# Designing a minibinder against a YdhG-like protein

The target was a YdhG-like domain-containing protein, or possibly one domain of it.

Target sequence: MASKAVSKKPASKKTVSKKPAKRGASEPESVEAFLASLEHPYKQEIVALRQLILGADPKIAEGIKWNAPSFRTSEYFATFQLRAKDGVQIILHLGAKTRDTALTGIQVADPESLLEWLAKDRASVKFRDSKDIGAKRTAFANVLREWIKHV

The binding site combined strand residues, including Lys65, Thr79, Gln81, Ile91 and Arg122, with loops bearing Trp66, Arg83 and the stretch from His93 to Thr98. A helical minibinder of 70 residues lay against it, mainly through its first helix.

Starting binder: NEEEKEALFNQFATPVYLYSEIDLEEFLKMLKEFAKEARKEFPGLSEEVIKEAFDFALKYYLKLKKEKNQ

Folding the sequences together gives this model.
């Protein structure tokens, strides 16, 4: 019975957090800081999609690349396109992978046809709102797991 | 080295797909920011190589912009 913490003295002055002072893509070093300062009509959808991507596989990590939230395993493979007008768009890609994939392409199981192919090794996925995210949740997670096999 | 140069070029290709719809002036500002980050990430690559990757991305952006206007 060593000692005990006991004080009913509330340590009352210490707020801990403060909002990021900056905004924009050039200053934040983390996805968390980026999103805290983000003003976007689909911010809630972006936050939900971030969690969905991170939850698809424990190897997925996040960071800021190309002025947007991006996701990687050994290489970055997914990046938010934040300028879509009617929802949220994510570009799936292979980051710093060799140019050989640009010529030969990759194949990804996509039975629900979520992908719009922009090149042989790059594709787009779009979500109109939170309801659309819910409807596509399982299929998107499956596509992400197939995509990262090529990363 | 050649592996780092390839990584640099691939990193400059991705913003073309992310930002193909913005105007040229704004795209150039973004490429300048990406070049600053590239100098930090690849301190062993020369300024000439960084400029080559920049010019590659710009050329590709212009090609895609032209195709969309048709």
């Amino acid at each position: 019975m060593a000692s005990k913490a006991v004080s009913k003295k509330p340590a009352s002055k210490k707020t801990v957090s403060k909002k990021p002072a900056k905004r924009g893509a050039s200053e934040p070093e983390s996805v968390e800081a980026f999103l805290a300062s983000l003003e976007h009509p689909y911010k809630q959808e972006i936050v939900a999609l971030r969690q969905l991507i991170l939850g698809a596989d424990p190897k997925i990590a996040e960071g800021i690349k190309w002025n947007a939230p991006s996701f990687r395993t050994s290489e970055y493979f997914a990046t938010f396109q934040l300028r879509a007008k009617d929802g949220v768009q994510i570009i799936l890609h292979l980051g710093a992978k060799t140019r050989d994939t640009a010529l030969t392409g990759i194949q990804v199981a996509d039975p629900e046809s979520l992908l719009e192919w922009l090149a042989k090794d790059r594709a787009s996925v779009k979500f109109r709102d939170s309801k659309d995210i819910g409807a596509k949740r399982t299929a998107f997670a499956n596509v992400l797991r197939e995509w990262i096999k090529h990363v | 080295n050649e592996e780092e140069k390839e990584a640099l070029f691939n990193q400059f290709a991705t913003p073309v797909y992310l930002y193909s719809e913005i105007d040229l002036e704004e795209f150039l500002k973004m490429l300048k920011e990406f070049a600053k980050e590239a100098r930090k990430e690849f301190p062993g690559l020369s300024e000439e190589v960084i400029k080559e990757a920049f010019d590659f991305a710009l050329k590709y952006y212009l090609k895609l912009k032209k195709e969309k206007n048709q």

All structures and binding effects here are computed estimates that would need confirming by experiment. Each design was built from the best so far, the incumbent, and its replacements were kept only if it beat that design. Replacements are always in the binder.

## Ile6 and Phe18

Compared with the starting incumbent, the binder carrying isoleucine in place of Glu6 and phenylalanine in place of Leu18 showed a predicted loss of affinity. Both sites lay in the first helix. Glu6 had only grazed the target's Arg99, whereas Leu18 had nestled among its Trp66, Thr79, Gln81 and Ile91. A ring may have crowded that space, but no reliable pose emerged.

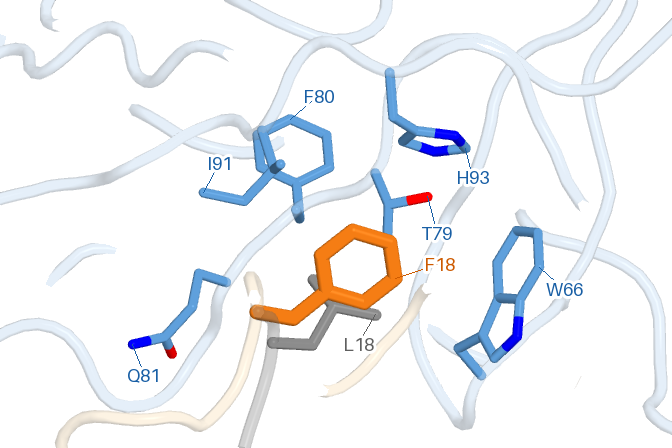
Phenylalanine in place of Leu18 near Trp66, Thr79, Gln81 and Ile91, with the old side chain gray, the new one orange and target residues blue. These views use one predicted model apiece and draw its polar contacts as dashes; some don't hold up in repeat predictions, and the text doesn't count them.

## Tyr6, Leu9, Phe10 and Gln33

Next came tyrosine in place of Glu6, leucine in place of Phe9, phenylalanine in place of Asn10 and glutamine in place of Glu33, giving a much looser predicted binder. Phe9 had rested on the target's Arg99, and Asn10 had hydrogen-bonded to its Ala96 backbone; the glutamates had made little contact. Phenylalanine's side chain cannot form that bond, though the new pose was too uncertain to assign blame.

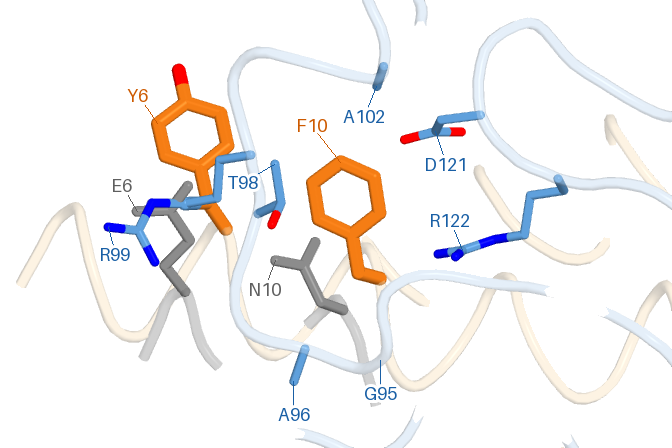
Phenylalanine in place of Asn10 and tyrosine in place of Glu6, near target Gly95, Ala96 and Arg99.

## Arg6, Gly7, Asp17 and Pro23

Modeling suggested that, with arginine in place of Glu6, glycine in place of Ala7, aspartate in place of Tyr17 and proline in place of Asp23, the binder gained greatly in affinity. It became the incumbent.

Tyr17, in the first helix, had leaned on the target's Leu118 and Arg122. Asp17 formed a salt bridge with Arg122 while packing against Ile91 and Leu118. Arg6 reached the target's Leu103, Gly7 made scant contact, and Pro23, in a loop, made no steady contact. The pose shifted, costing Asn10 its bond to Ala96. Charge pairing plausibly helped, but no replacement was tested alone.

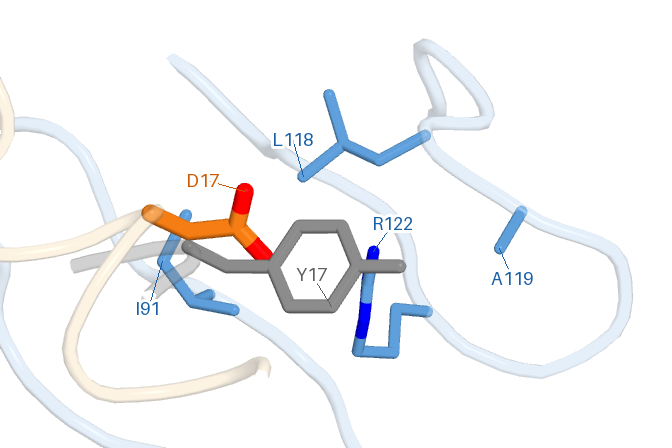
Aspartate in place of Tyr17, near target Ile91, Leu118 and Arg122.

## Phe13 and Ile34

Against the new incumbent, the binder carrying phenylalanine in place of Ala13 and isoleucine in place of Phe34 showed a large predicted loss of affinity. Ala13 had sat against the target's Arg122, and Phe34, in the second helix, against its Trp66. Crowding at the former or poorer packing at the latter could be responsible; the pose was unresolved.

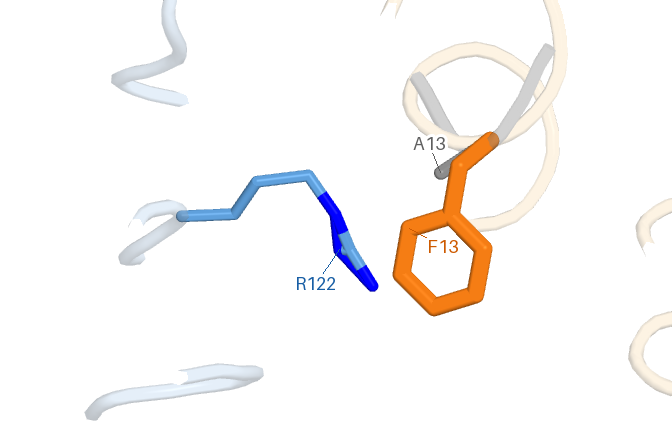
Phenylalanine in place of Ala13 beside target Arg122, overlaid on the earlier pose.

## Phe18 and Pro41

Phenylalanine in place of Leu18 was evaluated with proline in place of Glu41, and predicted binding was much looser, with no dependable pose. Besides enlarging position 18, this removed the acid that had paired with the target's Lys65. Proline may also have disturbed the second helix.

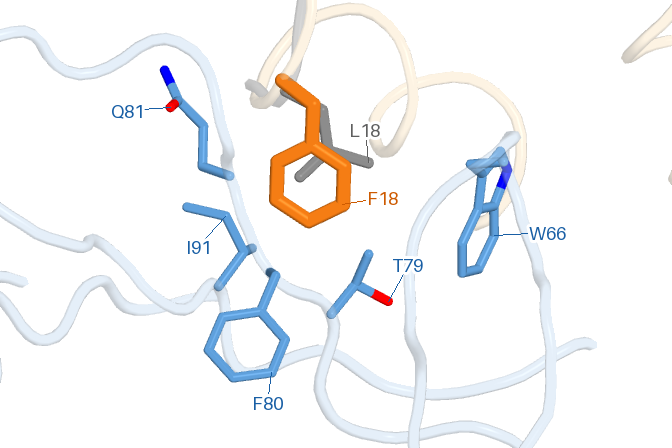
Phenylalanine in place of Leu18 near target Trp66, Gln81 and Ile91, overlaid on the earlier pose.

## Asp7, Met10, Ser14 and Leu41

With aspartate in place of Gly7, methionine in place of Asn10, serine in place of Thr14 and leucine in place of Glu41, modeling suggested a steep fall in affinity. Gly7 and Asn10 had only brushed the target, but Thr14 had packed against its Trp66 and His93. Serine lacks threonine's methyl group, and leucine cannot form a salt bridge with Lys65. Either could matter, though the binder could not be placed reliably.

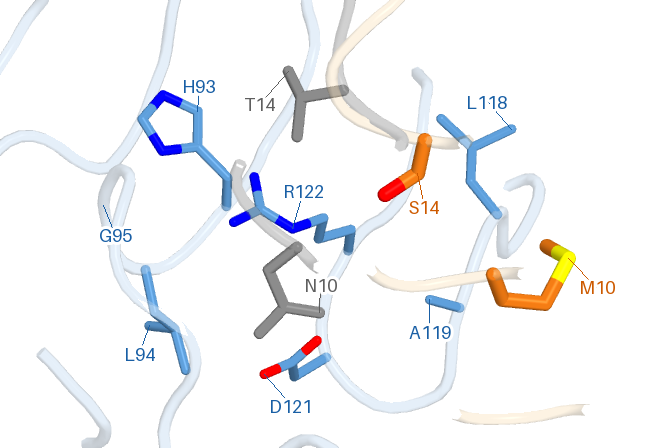
Serine in place of Thr14 and methionine in place of Asn10, near target His93, Leu94 and Gly95.

## Glu11 and Thr49

Relative to the incumbent, the binder carrying glutamate in place of Gln11 and threonine in place of Val49 showed a predicted gain in affinity, and both were kept. In the first helix, Gln11's hydrogen bond to the target's Lys65 became a salt bridge, while the backbone bond to Trp66 survived. Asn10 also gained a bond to the target's Gly95 backbone. Position 49, in the third helix, had no lasting target contact either way, so the charge pair seemed the likelier explanation.

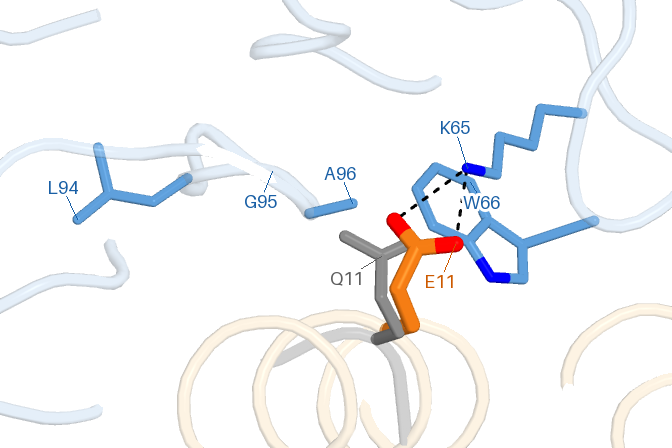
Glutamate in place of Gln11, near target Lys65, Trp66 and Ala96.

## Trp11 and Gln34

Tryptophan in place of Glu11, with glutamine in place of Phe34, produced a looser predicted binder than the incumbent. Trp11 packed against the target's Trp66, Gly95 and Ala96 but gave up the salt bridge and backbone bond. In a shifted pose, Gln34 hydrogen-bonded to Trp66 and the binder's Glu37 paired with Lys65, apparently without making up the difference.

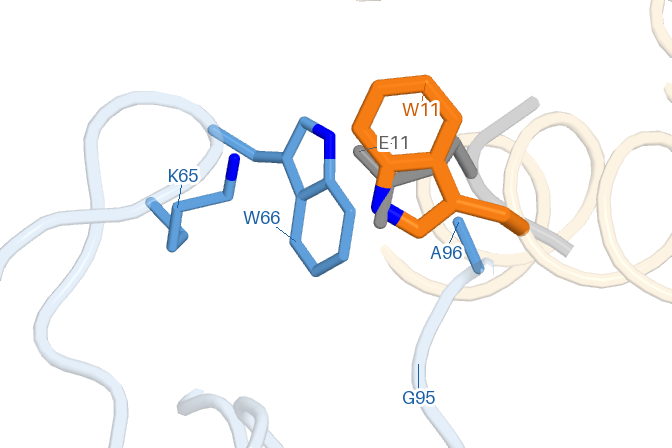
Tryptophan in place of Glu11, near target Lys65, Trp66, Gly95 and Ala96.

## Met12 and Ala15

Modeling suggested that, with methionine in place of Phe12 and alanine in place of Pro15, the binder gained affinity, making this the incumbent. Position 12 had no steady target contact, and Ala15 touched the target's Trp66 less than proline had. The binder's Tyr19 now packed against Trp66, and Glu11 against Lys65. These contacts did not clearly explain the gain; removing proline may have steadied the first helix.

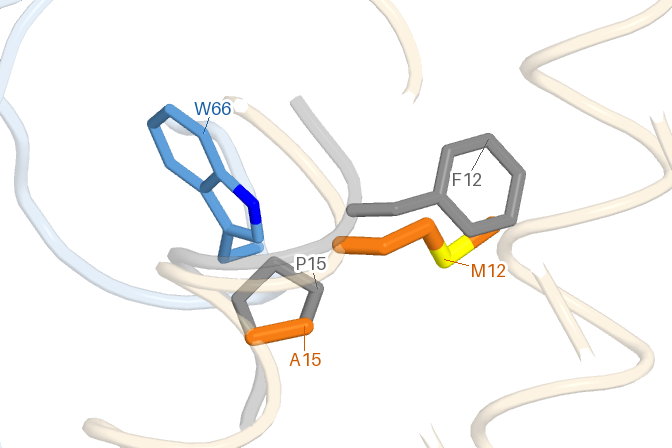
Alanine in place of Pro15 and methionine in place of Phe12, with target Trp66.

## Thr3, Trp6, Gln15 and Leu22

Compared with that incumbent, the binder carrying threonine in place of Glu3, tryptophan in place of Arg6, glutamine in place of Ala15 and leucine in place of Ile22 showed a large predicted loss of affinity. Trp6 lay on the target's Arg99, whereas Arg6 had met Thr98 and Leu103. Leu22, in a loop, loosened contact with the target's Arg83; positions 3 and 15 remained peripheral. The pose moved and Glu11 lost its backbone bond to Trp66, suggesting a poorer fit overall.

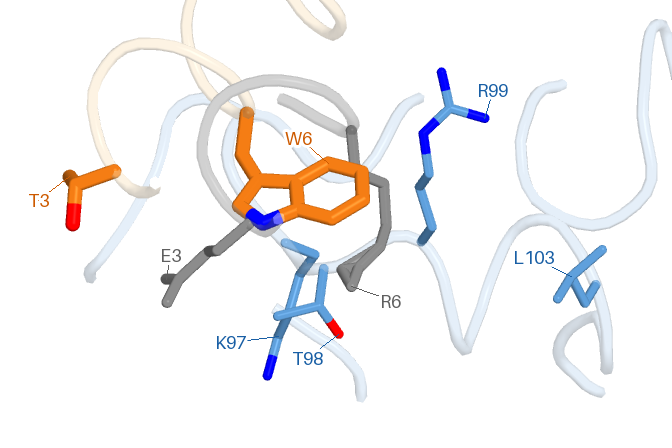
Tryptophan in place of Arg6 and threonine in place of Glu3, near target Thr98, Arg99 and Leu103.

## His13 and Phe18

Histidine in place of Ala13 and phenylalanine in place of Leu18 gave a much looser predicted binder with no trustworthy pose. Both put rings where smaller side chains had fitted, against the target's Arg122 and beside its Trp66 respectively. Phe18 had now accompanied losses repeatedly, though never alone.

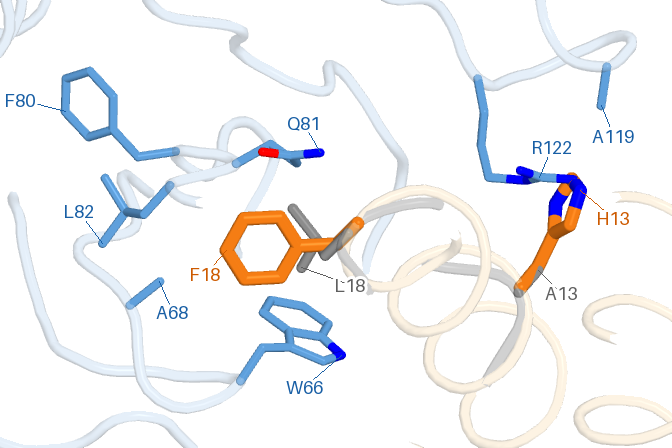
Phenylalanine in place of Leu18 and histidine in place of Ala13, near target Trp66, Gln81 and Arg122, overlaid on the earlier pose.

## Leu11 and Arg18

With leucine in place of Glu11 and arginine in place of Leu18, modeled affinity dropped sharply. No convincing pose was found, but the chemistry suggested two costs: losing the acid beside the target's Lys65, and introducing charge into the largely nonpolar space by its Trp66 and Ile91.

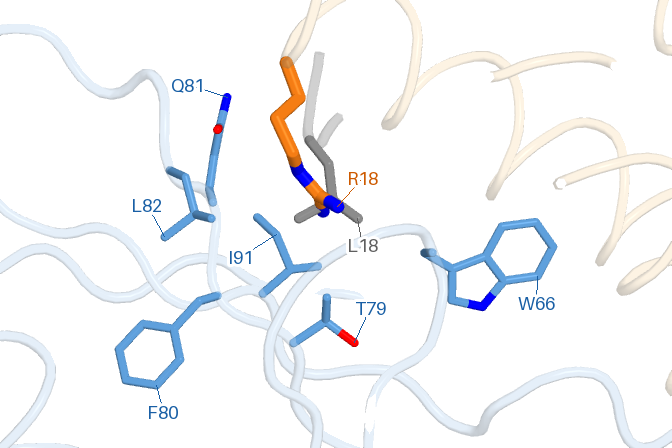
Arginine in place of Leu18, near target Trp66, Thr79, Gln81 and Ile91.

## Arg41 and Ala42

Against the incumbent, the binder carrying arginine in place of Glu41 and alanine in place of Phe42 showed a large predicted loss of affinity. Arg41 put positive charge near the target's Lys65, probably turning attraction into repulsion. In the adjoining loop, Ala42 lost phenylalanine's contact with the target's Ala96. Asn10 also lost its bonds to Gly95 and Thr98.

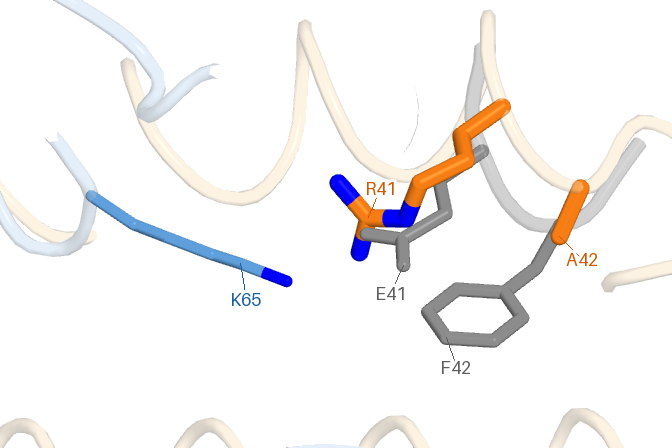
Arginine in place of Glu41 and alanine in place of Phe42, near target Lys65, with the old binder overlaid on the new pose.

## Gln11, Ile18, Asn34 and Val60

The next design had glutamine in place of Glu11, isoleucine in place of Leu18, asparagine in place of Phe34 and valine in place of Tyr60, and was predicted to bind far more loosely. Although the pose shifted, Ile18 kept leucine's partners. Gln11 offered the target's Lys65 only a hydrogen bond, Asn34 scarcely reached its Trp66 and Asn67, and Val60 lost the third helix's bond to Arg122. These losses may have added up.

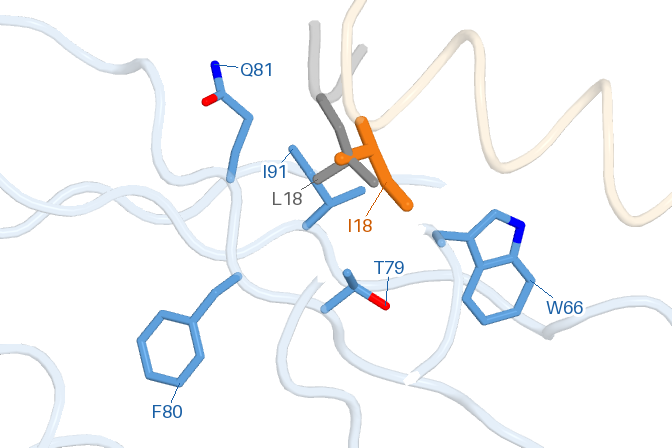
Isoleucine in place of Leu18, near target Trp66, Thr79, Gln81 and Ile91.

## Ile10 and Thr17

Modeling suggested that, with isoleucine in place of Asn10 and threonine in place of Asp17, the binder lost much affinity. Ile10 packed against the target's Gly95 and Ala96 but forfeited the hydrogen bonds to Gly95 and Thr98. Thr17 hydrogen-bonded to the target's Arg122 without balancing its charge. The pose shifted, and the new contacts seemed poor substitutes.

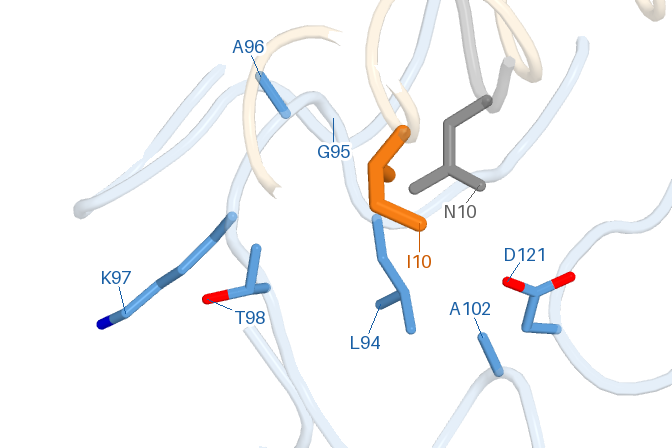
Isoleucine in place of Asn10, near target Gly95, Ala96 and Thr98.

## Lys17 and Leu41

Relative to the incumbent, the binder carrying lysine in place of Asp17 and leucine in place of Glu41 showed a large predicted loss of affinity. Both salt bridges disappeared. Lys17 still touched the target's Arg122, with a backbone hydrogen bond, but shared its charge, and Leu41 made no steady contact.

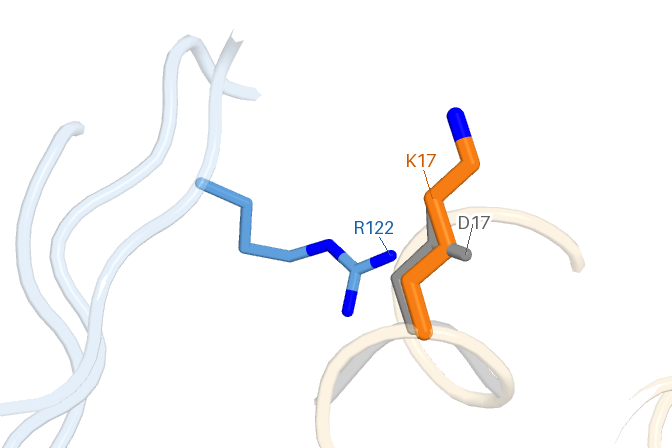
Lysine in place of Asp17 beside target Arg122, with the old binder overlaid on the new pose.

## Met11 and Phe17

Methionine in place of Glu11 and phenylalanine in place of Asp17 made a much looser predicted binder, in a shifted pose. Met11 kept the backbone bond to the target's Trp66, and Phe17 lay against its Leu118 and Arg122. Neither could form a salt bridge, suggesting that packing alone was insufficient here.

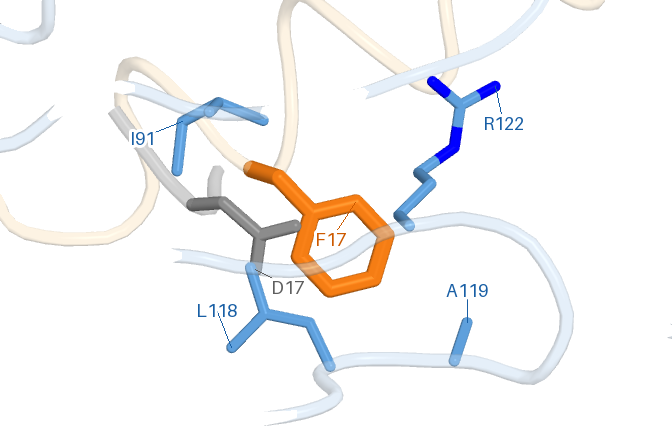
Phenylalanine in place of Asp17, near target Ile91, Leu118 and Arg122.

## Gln6 and Glu14

With glutamine in place of Arg6 and glutamate in place of Thr14, modeling indicated a large loss of affinity and no secure pose. Arg6 had reached the target's Thr98 and Leu103. Thr14 had fitted against its Trp66 and His93, where a longer, charged side chain may have been hard to accommodate.

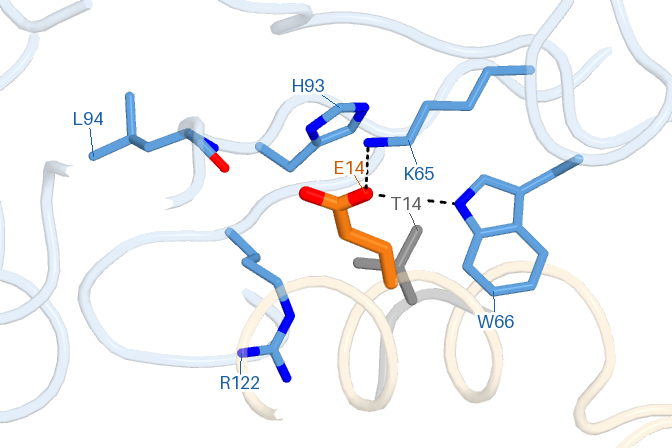
Glutamate in place of Thr14, near target Trp66, His93 and Arg122.

## The resulting binder

The best design carried Arg6, Gly7, Glu11, Met12, Ala15, Asp17, Pro23 and Thr49. It was predicted to bind far better than the start, with a confidently modeled interface.

Final binder: NEEEKRGLFNEMATAVDLYSEIPLEEFLKMLKEFAKEARKEFPGLSEETIKEAFDFALKYYLKLKKEKNQ

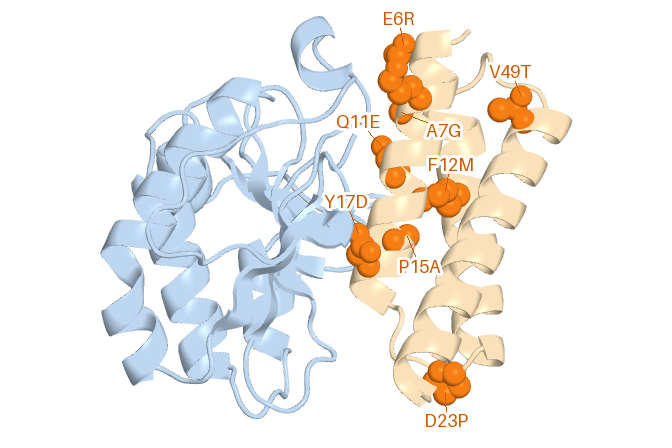
The final complex, with the target pale blue, the binder pale orange and side chains differing from the start as orange spheres.

## What this target wants

Because replacements always came in groups, preferences at single positions are inferences. The predictions favored acids facing the target's positive charges: binder Glu11 and Glu41 at Lys65, and Asp17 at Arg122, which also hydrogen-bonded to binder Tyr60.

Around the target's Trp66, they favored compact Thr14, aliphatic Leu18 and aromatic Tyr19 and Phe34. At the edges, the binder's Asn10 supplied hydrogen bonds to Gly95 and Thr98, long Arg6 reached Leu103, Ile22 met Arg83 and Phe42 covered Ala96. Small Ala13 fitted against Arg122, and the favored first helix had alanine rather than proline at 15.

The predictions argued against removing or reversing the acidic charges, putting rings at 13 or 18, placing charge at 14 or 18, and trading Asn10's hydrogen bonds for hydrophobic bulk.